Scientist: The target is a Vibrio zinc finger DksA/TraR C4-type domain-containing protein: MDNSNPEMTNEMREAFRTRLIEEEIKVTNSRKAALEAANGTHEKTADQCDEASRIEDRNYHLAMADQQLLRLREIQVALKNFDDDFGYCIDCGDEINIKRLEINPAYQRCTSCEHDHSLRKKNG

The starting binder is a nanobody: QLQLVESGGGLVQAGGSMRLSCAASGSLLNHFIGWHRQAPGKQRELVAAIFEDASAYDDSVKGRFTISRDNTKNTVYLQMNSLKVEDTAVYYCARLFVSDGGLYYWGQGTQVTVSS

Structure prediction before any mutation:
Amino acid sequence: MDNSNPEMTNEMREAFRTRLIEEEIKVTNSRKAALEAANGTHEKTADQCDEASRIEDRNYHLAMADQQLLRLREIQVALKNFDDDFGYCIDCGDEINIKRLEINPAYQRCTSCEHDHSLRKKNG
Amino acid sequence: QLQLVESGGGLVQAGGSMRLSCAASGSLLNHFIGWHRQAPGKQRELVAAIFEDASAYDDSVKGRFTISRDNTKNTVYLQMNSLKVEDTAVYYCARLFVSDGGLYYWGQGTQVTVSS
């Protein structure tokens, strides 16, 4: 067992799990608010916003809701397989560096495999 | 498909406690379950969620509400302590199912009324 990067303790693992659930709650409620704002922007025309401005405001909120849905899917995938798979790269199976998980607990790949995945997308 | 049924609501005085139950038709394993509430004239909001043994809360209920589960009874609980009048709402439990656009399948819910 390589210990050059401190091993993830059970306490750290459970903290990451809790952080994912906390983010799920925040993003879920923020998406509901964004969808309501998109609907309210369309309905609240007290004075002249021209039609283009009103459409831009609605589209901005819908785009936020779409980004938030993508994030929810990432969190759900990470939570669904958490007990078996958290902290390990889906491509190579090696441990993901704890610093990467501190940035984003939903990361699925180590740095090396993420780089290879990025090159594959560019070269199509 | 996992069906969820809420129960346990009622009338309670401010400062009091109440426990809600969410009975599932099958195993809770690998299901993300949340308690949502909808106060009169307001949007439904997710206030507590549990996945396996980990749970988290909206800031409005932290320290007062506790979500837990019992896998032998396939039931999720919401223990509500130090209740406030603003906790008055219909409470719903639901599985978060984002693969169909984040749609929730709502039951009838259970009414919680907190009187001063």
């Amino acid at each position: 067992m390589d210990n050059s990067n401190p091993e993830m303790t059970n306490e750290m693992r459970e903290a990451f799990r809790t952080r994912l659930i906390e983010e799920e709650i925040k993003v879920t409620n923020s998406r509901k608010a964004a969808l309501e704002a998109a609907n309210g922007t369309h309905e609240k025309t007290a004075d002249q916003c021209d039609e283009a401005s009103r459409i831009e405001d609605r589209n901005y909120h819908l785009a936020m809701a779409d980004q938030q849905l993508l994030r929810l899917r990432e969190i759900q995938v990470a939570l669904k397989n958490f007990d078996d798979d958290f902290g390990y790269c889906i491509d190579c199976g090696d441990e993901i560096n704890i610093k990467r998980l501190e940035i984003n607990p939903a990361y699925q790949r180590c740095t090396s495999c993420e780089h290879d995945h990025s090159l594959r997308k560019k070269n199509g | 498909q996992l069906q969820l049924v809420e129960s346990g609501g009622g009338l309670v005085q401010a400062g009091g406690s109440m426990r809600l139950s969410c009975a599932a038709s099958g195993s809770l394993l690998n299901h993300f379950i949340g308690w949502h509430r909808q106060a009169p004239g307001k949007q439904r909001e997710l206030v507590a969620a549990i996945f396996e043994d980990a749970s988290a809360y909206d800031d409005s209920v932290k320290g007062r509400f506790t979500i837990s589960r019992d896998n032998t009874k396939n039931t999720v609980y919401l223990q509500m302590n130090s209740l406030k009048v603003e906790d008055t709402a219909v409470y719903y439990c639901a599985r978060l199912f984002v693969s169909d656009g984040g749609l929730y399948y709502w039951g009838q819910g259970t009414q919680v009324t907190v009187s001063s």

Numbering is sequential along each chain, not by an antibody scheme. How does the binder sit?

Colleague: All structures and outcomes here are computed predictions, not measurements, and real binding may differ. The binder lies against target helices. Phe32 in its CDR1 loop meets target Ile21 and Glu24, Phe51 in CDR2 meets target Leu79 and Lys80, and Leu96 in CDR3 meets target Glu24. Binder Leu46, Ala49, Ala54 and Ala56 line the target from Arg17 to Asn29, while framework His36 and Gln43 hydrogen-bond to target Lys32 and Glu36, respectively.

Scientist: With that as the reference, what does the binder variant p.Asn30Thr/p.Leu96Met/p.Ser99Arg do?

Colleague: Asn30 has no stable contact, Leu96 rests on target Glu24, and Ser99 grazes target Arg73. The variant is predicted to impair binding. Binder Tyr104 gains a hydrogen bond to target Thr28, but the new residues make faint contacts at most. Looser packing at 96 or repulsion between Arg99 and target Arg73 may contribute.

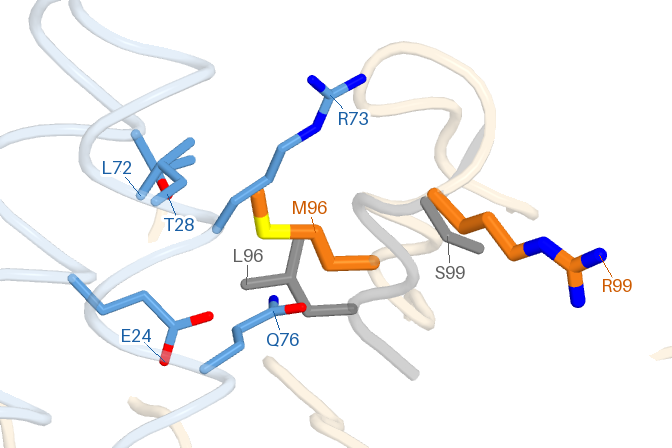
Edits p.Leu96Met/p.Ser99Arg near target Glu24, Thr28 and Arg73, with old side chains gray, new ones orange and target residues blue. Each close-up shows one of several predicted models, with close polar atoms joined by dashes; the text counts only contacts that most of the models share.

Scientist: What about p.Ile33Met in CDR1?

Colleague: Ile33 has no lasting target contact. The edit is predicted to improve binding, and this variant becomes the reference. Met33 has none either, so the effect is probably indirect. Binder Asn30, Phe32 and Gln43 gain packing against target Lys80, Ile75 and Lys32, respectively, while binder Leu96 loosens.

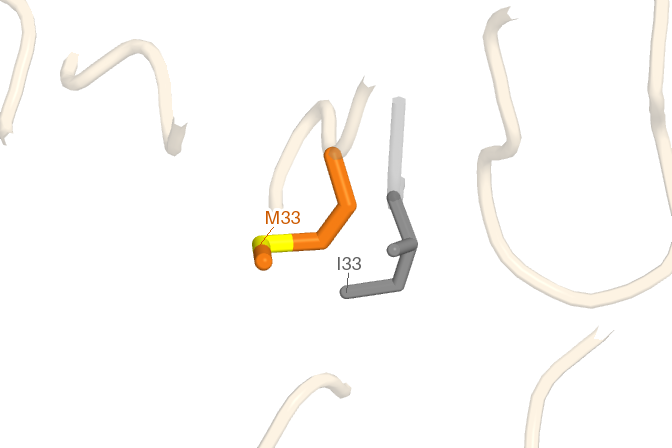
Edit p.Ile33Met, with no target residue near enough to draw.

Scientist: And adding p.Ser55Ala in CDR2?

Colleague: Ser55 brushes target Ile21. Replacing it is predicted to impair binding. Ala55 only skims target Thr18 and Ile21. The cost may lie elsewhere, as binder Gln43 loses its hold on target Lys32, and binder Ala49 on target Ile21.

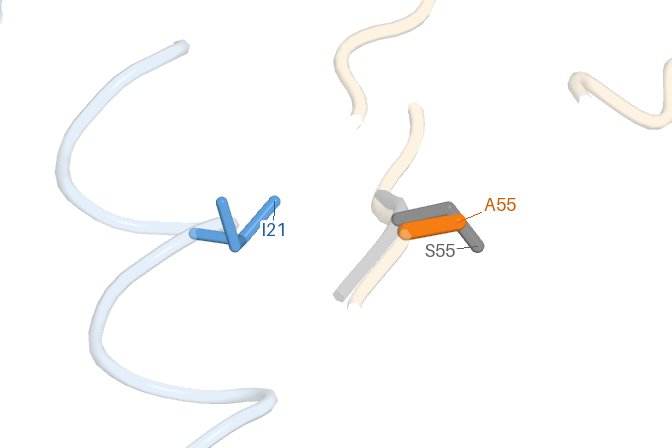
Edit p.Ser55Ala beside target Ile21.

Scientist: How does p.Phe51Gly/p.Asp53Thr/p.Gly101Arg/p.Tyr104Glu fare?

Colleague: Phe51 now lies against target Gln76 and Leu79, and Asp53 grazes target Arg17. In CDR3, Gly101's backbone hydrogen-bonds to target Arg31, and Tyr104 rests on target Lys32. The combination is predicted to impair binding severely, leaving no reliable placement. Losing two aromatic rings or putting arginine near target Arg31 could be responsible.

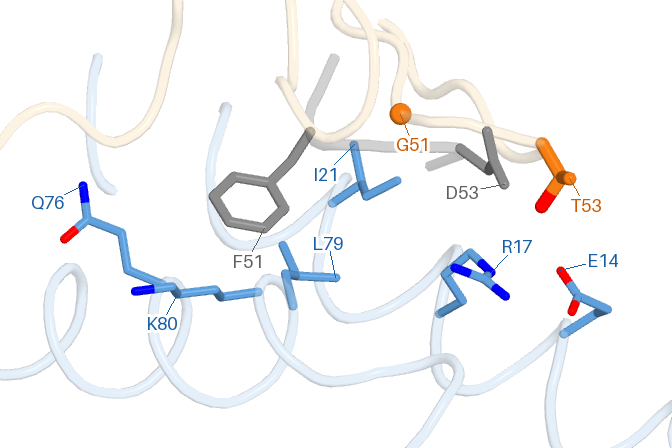
Edits p.Phe51Gly/p.Asp53Thr with target Arg17, Gln76 and Leu79.

Scientist: What happens with p.Val98Gln/p.Gly101Glu/p.Gly102Gln, all in CDR3?

Colleague: Val98 sits against target Arg73 and Gln76, with a backbone hydrogen bond to the former, and both glycine backbones bond to target Arg31. These edits are predicted to impair binding greatly. The pose becomes uncertain, perhaps because this loop arrangement cannot accommodate larger polar side chains.

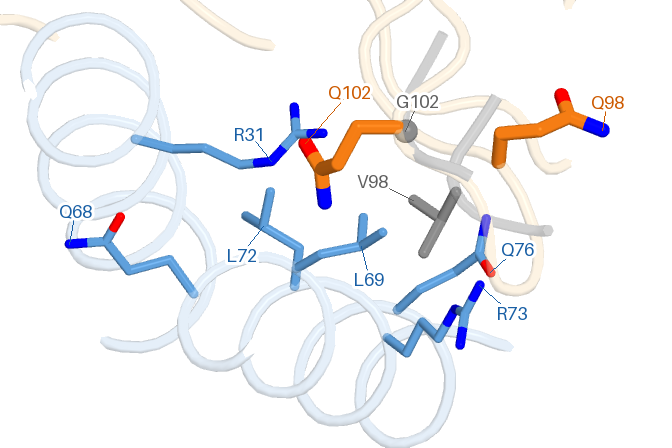
Edits p.Val98Gln/p.Gly102Gln overlaid on the reference pose, near target Arg31, Arg73 and Gln76.

Scientist: And p.Asn30Asp/p.Ile50Tyr/p.Phe51Thr?

Colleague: Asn30 touches target Lys80 and bonds through its backbone to target Gln76. Ile50 skims target Ile21, and Phe51 covers target Gln76 and Leu79. The variant is predicted to impair binding sharply. No dependable pose emerges, though redistributing bulk in CDR2 plausibly spoils the fit.

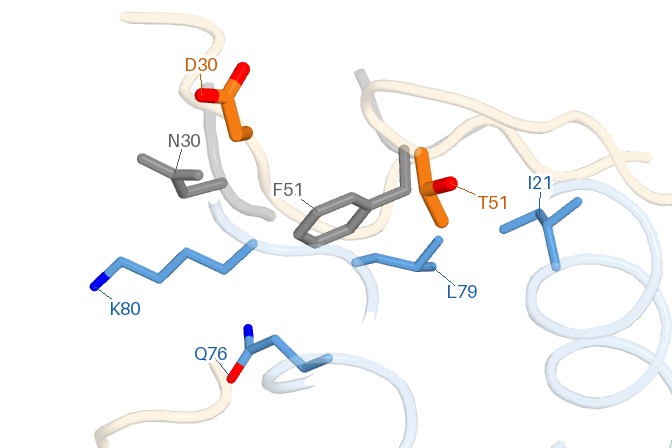
Edits p.Asn30Asp/p.Phe51Thr placed on the reference pose, beside target Gln76, Leu79 and Lys80.

Scientist: What does p.Ile50Phe/p.Asp58Tyr/p.Gly102Glu do?

Colleague: Ile50 lightly meets target Ile21, Asp58 brushes target Ile25 and Asn29, and Gly102's backbone bonds to target Arg31. Together the edits are predicted to impair binding heavily. Without a trustworthy placement, crowding by the new rings is only a guess.

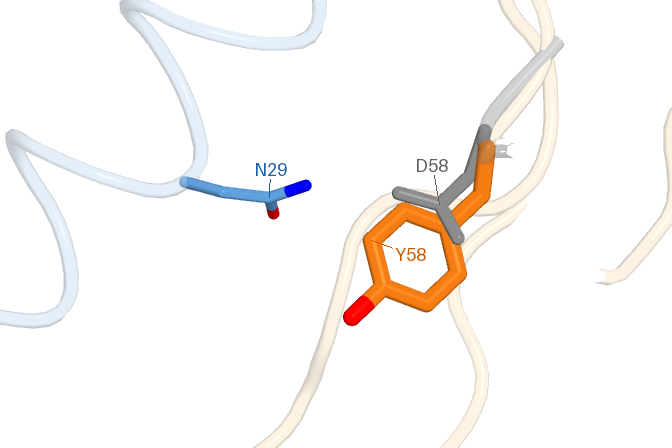
Edit p.Asp58Tyr superimposed on the reference pose, beside target Asn29.

Scientist: How about p.Phe32Glu/p.Phe51Leu/p.Leu96Ala?

Colleague: Phe32 nestles among target Ile21, Glu24, Ile75, Gln76 and Leu79, and Phe51 shares the last two. Leu96 grazes target Glu24 and Leu72. This set is predicted to impair binding severely, and the binder finds no clear seat. Glu32 would trade hydrophobic packing for a negative charge beside target Glu24, a likely mismatch.

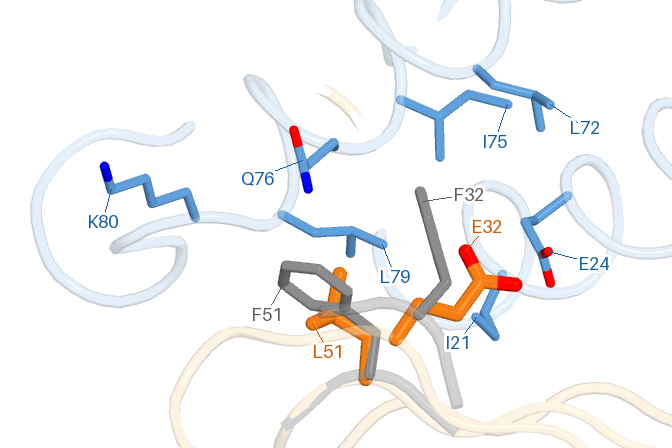
Edits p.Phe32Glu/p.Phe51Leu overlaid on the reference pose, among target Ile21, Glu24 and Leu79.

Scientist: What of p.Phe51Tyr/p.Ala56Leu/p.Tyr57Trp in CDR2?

Colleague: Phe51 contacts target Gln76 and Leu79, Ala56 fits against target Ile21 and Glu22, and Tyr57 skims target Ile25. Enlarging all three is predicted to impair binding greatly. The pose is unresolved, possibly because the helix leaves little room at position 56.

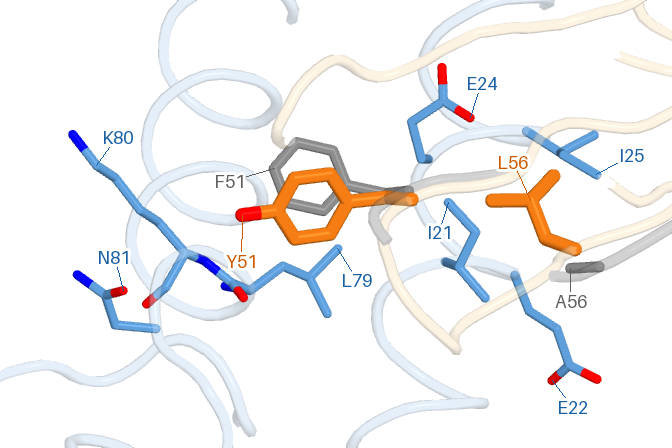
Edits p.Phe51Tyr/p.Ala56Leu laid on the reference pose, with target Ile21, Glu22 and Leu79.

Scientist: And p.Leu96Lys alone?

Colleague: Leu96 makes only glancing contact with target Glu24 and Leu72. Lysine here is predicted to impair binding strongly. It forms a salt bridge with target Glu22, but in a different pose, suggesting that the original arrangement accommodates the charge poorly.

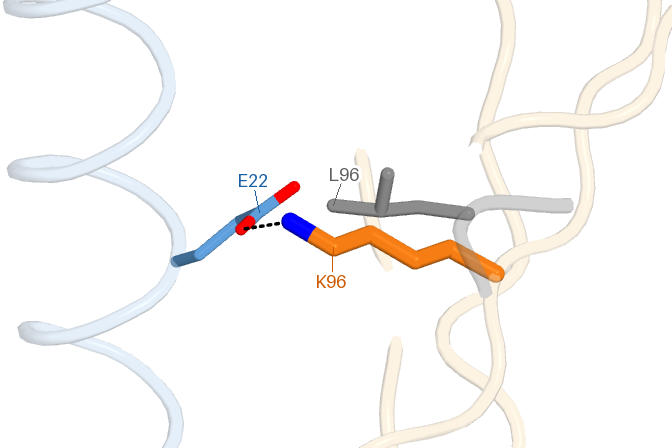
Edit p.Leu96Lys beside target Glu22, with the old binder laid onto the new pose.

Scientist: What follows from p.Phe32Arg/p.Ser99Val/p.Gly102Asp?

Colleague: Phe32 fills the patch between target Ile21 and Leu79, Ser99 brushes target Arg73, and Gly102 bonds to target Arg31. Predicted binding is about unchanged, so the reference stays. In a shifted pose, Arg32 forms a salt bridge with target Glu24 and leans on target Leu79, while Val99 and Asp102 lack stable contacts. Lost contacts at binder Asn30 and Gln43 may offset the gains.

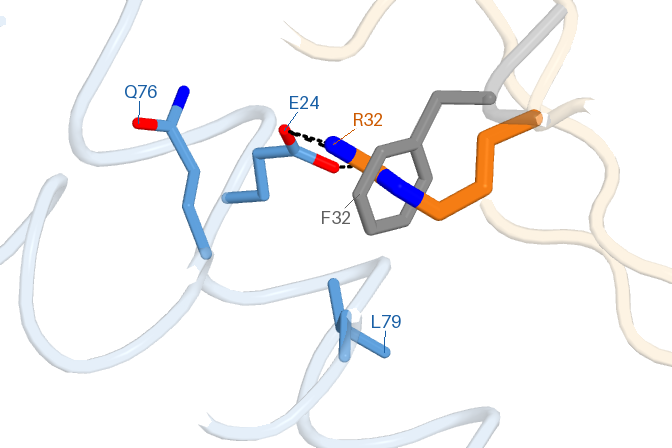
Edit p.Phe32Arg near target Glu24, Gln76 and Leu79, with the old binder aligned to the new pose.

Scientist: And p.Phe32Ile/p.Phe51Tyr/p.Glu52Asn/p.Tyr104Ser?

Colleague: Both phenylalanines touch target Gln76 and Leu79, Glu52 has no regular partner, and Tyr104 meets target Lys32. The variant is predicted to impair binding severely. Tyr51 hydrogen-bonds to the backbone of target Leu79 and Lys80, and Asn52 to target Asp83. However, Ile32 misses target Ile21, Glu24 and Ile75, and Ser104 disengages. The lost packing seems to outweigh the new bonds.

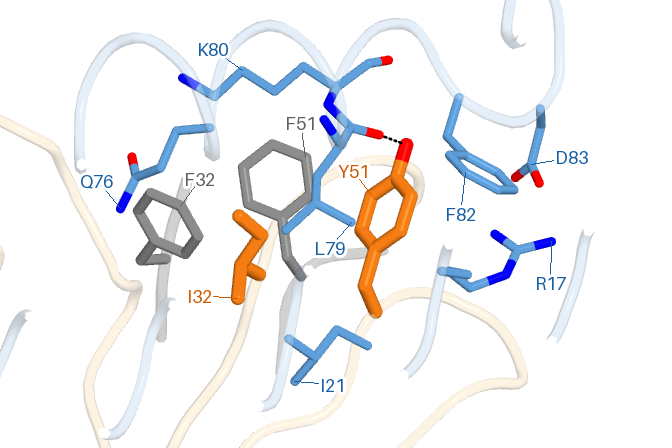
Edits p.Phe32Ile/p.Phe51Tyr among target Arg17, Ile21, Leu79 and Lys80.

Scientist: How does p.Phe32Arg/p.Phe51Tyr/p.Tyr104Asp compare?

Colleague: Again the phenylalanines start on target Gln76 and Leu79, and Tyr104 on target Lys32. The edits are predicted to leave binding roughly level and are not kept. The pose shifts, Arg32 pairs with target Glu24, and Tyr51 meets target Arg17 and Leu79. Asp104 loses contact and binder Glu52 approaches the similarly charged target Asp83, perhaps cancelling the benefit.

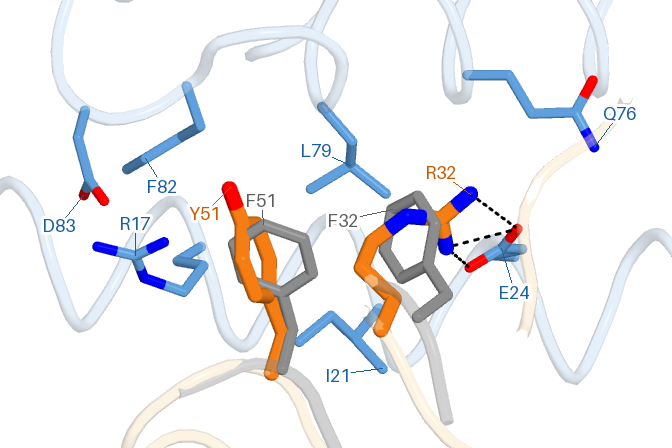
Edits p.Phe32Arg/p.Phe51Tyr near target Arg17, Glu24 and Leu79, with the old binder fitted to the new pose.

Scientist: What about p.Phe32Arg/p.Ile50Leu/p.Ala56Leu/p.Asp58Thr?

Colleague: Phe32 and Ala56 press on target Ile21, which Ile50 grazes, and Asp58 skims target Ile25 and Asn29. This variant is predicted to impair binding greatly, with no credible pose. Arg32 is tolerated in other variants, so suspicion falls on its companions, particularly the bulky Leu56, though nothing isolates it.

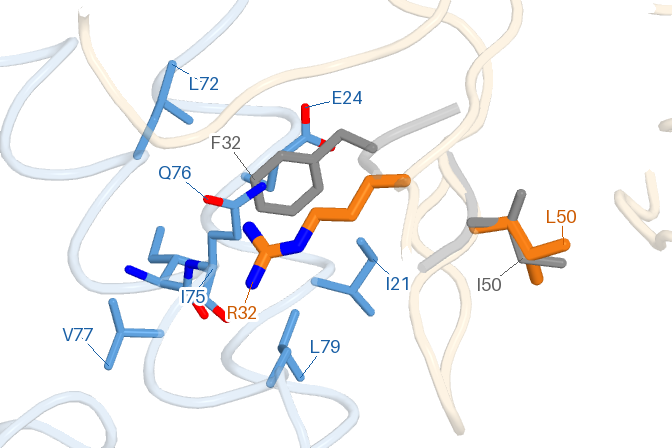
Edits p.Phe32Arg/p.Ile50Leu overlaid on the reference pose, near target Ile21, Glu24 and Leu79.

Scientist: And p.Asn30Asp/p.Ala54Ser/p.Tyr57Arg?

Colleague: Asn30 engages target Gln76 and Lys80, Ala54 rests on target Arg17 and Ile21, and Tyr57 brushes target Ile25. The trio is predicted to impair binding sharply. Its placement is doubtful, and the added polarity may suit those isoleucines poorly.

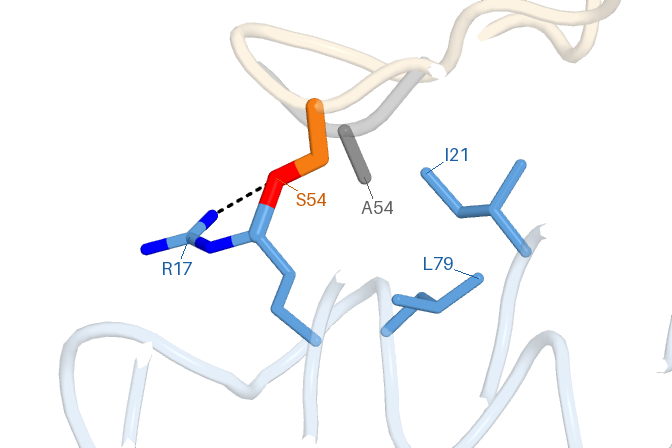
Edit p.Ala54Ser with target Arg17, Ile21 and Leu79.

Scientist: What does p.Gly101Thr do by itself?

Colleague: Gly101 hydrogen-bonds through its backbone to target Arg31. The edit is predicted to impair binding severely. Thr101 holds no stable contact, and binder Asn30, Phe32 and Gln43 lose contacts too. A branched side chain may disfavor the backbone shape needed here.

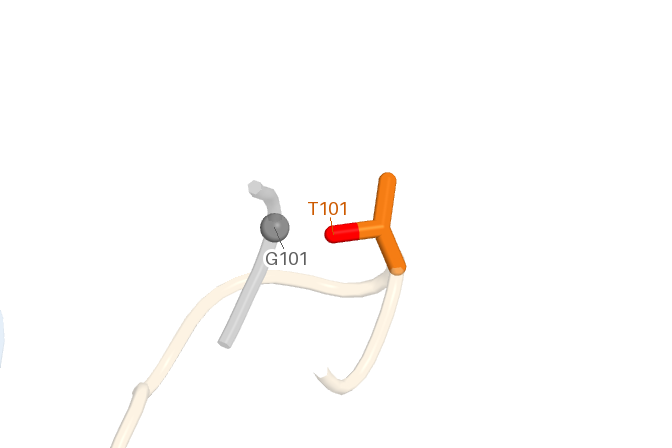
Edit p.Gly101Thr, with the old binder laid onto the new pose and no target residue close enough to show.

Scientist: How about p.Phe32Arg/p.Phe51Gly/p.Glu52Gly?

Colleague: Phe32 spans the patch from target Ile21 to Leu79, Phe51 meets target Gln76 and Leu79, and Glu52 has no steady partner. The variant is predicted to improve binding and becomes the reference. The pose shifts, with Arg32 forming a salt bridge to target Glu24 and both glycines just reaching target Arg17. Binder Ala54 gains target Thr18, and binder Asp58 hydrogen-bonds to target Asn29. Trimming CDR2 may let this pose settle, despite lost framework bonds to target Lys32 and binder Asp59 nearing the acidic target Glu22.

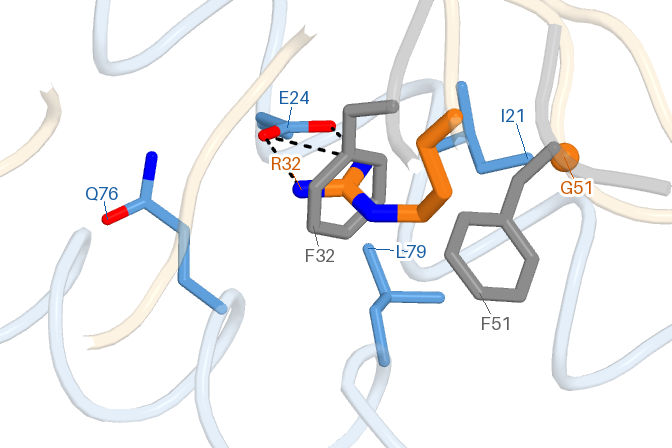
Edits p.Phe32Arg/p.Phe51Gly near target Ile21, Glu24 and Leu79, with the old binder aligned to the new pose.

Scientist: From there, what does p.Asp53Arg/p.Ala54Tyr/p.Val98Leu do?

Colleague: Asp53 grazes target Glu14, Ala54 sits on target Arg17 and Thr18, and Val98 on target Gln76 and Lys80. These edits are predicted to impair binding heavily. No reliable pose remains, perhaps because larger side chains overfill snug sites.

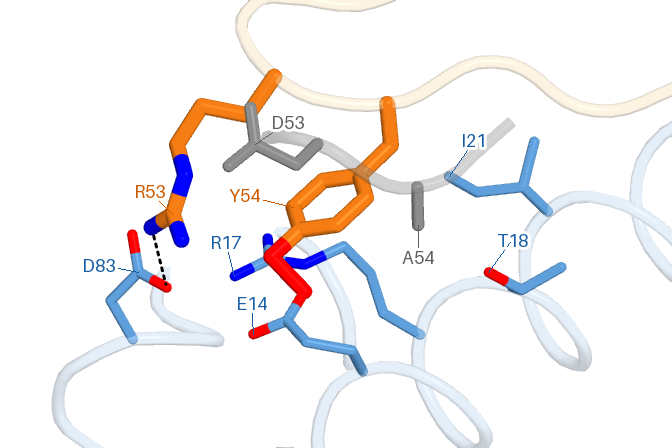
Edits p.Asp53Arg/p.Ala54Tyr beside target Glu14, Arg17 and Thr18.

Scientist: And p.Phe97Gly/p.Ser99Val/p.Gly101Glu/p.Leu103Gly in CDR3?

Colleague: Phe97 brushes target Gln76, and the other three have no lasting contact in this reference. The combination is predicted to improve binding and is kept. Val99 tucks against target Leu69, Leu72 and Arg73, its backbone bonding to target Gln76, as does binder Tyr104. Glu101 forms salt bridges with target Arg73 and Lys80. The new glycines contribute little contact but may free the loop to reach this hydrophobic and basic patch. No single edit can take the credit.

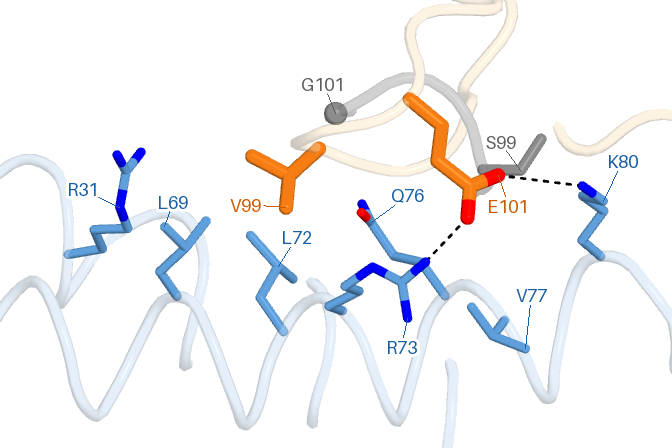
Edits p.Ser99Val/p.Gly101Glu near target Leu69, Leu72, Arg73 and Lys80, with the old binder laid onto the new pose.

Scientist: Which design is best overall?

Colleague: That one, carrying p.Phe32Arg/p.Ile33Met/p.Phe51Gly/p.Glu52Gly/p.Phe97Gly/p.Ser99Val/p.Gly101Glu/p.Leu103Gly. These edits are predicted to improve binding greatly over the start, with a confidently modelled interface. Its sequence is: QLQLVESGGGLVQAGGSMRLSCAASGSLLNHRMGWHRQAPGKQRELVAAIGGDASAYDDSVKGRFTISRDNTKNTVYLQMNSLKVEDTAVYYCARLGVVDEGGYYWGQGTQVTVSS

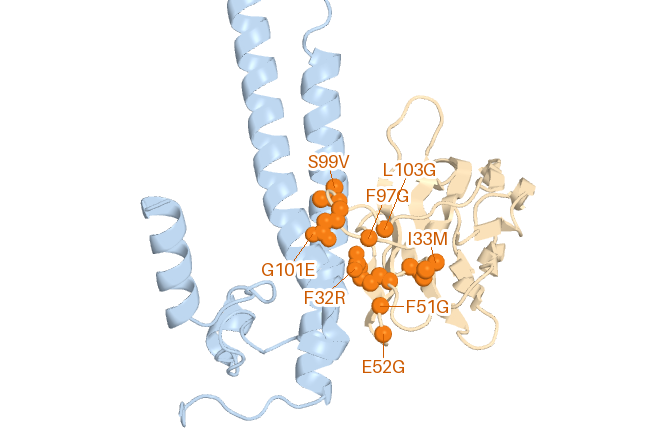
The final complex, with the target pale blue, the binder pale orange and side chains differing from the start as orange spheres.

Scientist: So what does this target want from a binder?

Colleague: The predictions favor compact hydrophobic contacts flanked by complementary charges. Along one helix, binder Leu46 and the small Ala49, Ala54 and Ala56 cover the surface around target Thr18, Ile21 and Ile25, while binder Asp58 bonds to target Asn29. Binder Arg32 pairs with target Glu24 and does best alongside glycines at 51 and 52. Met33 appears to help indirectly.

On the other helix, they favor binder valines at 98 and 99 for packing, acidic Asp100 and Glu101 facing the basic patch of target Arg73 and Lys80, and binder Tyr104 bonding to target Gln76.

They disfavor binder Lys96, Thr101 and Ala55, at least in the earlier pose, and, less certainly, bulk at 54 or 56 and an acid at 32. Context matters: Gly51 and Glu101 each appear in variants predicted to impair binding and to improve it, so judge a side chain together with its neighbors and the pose.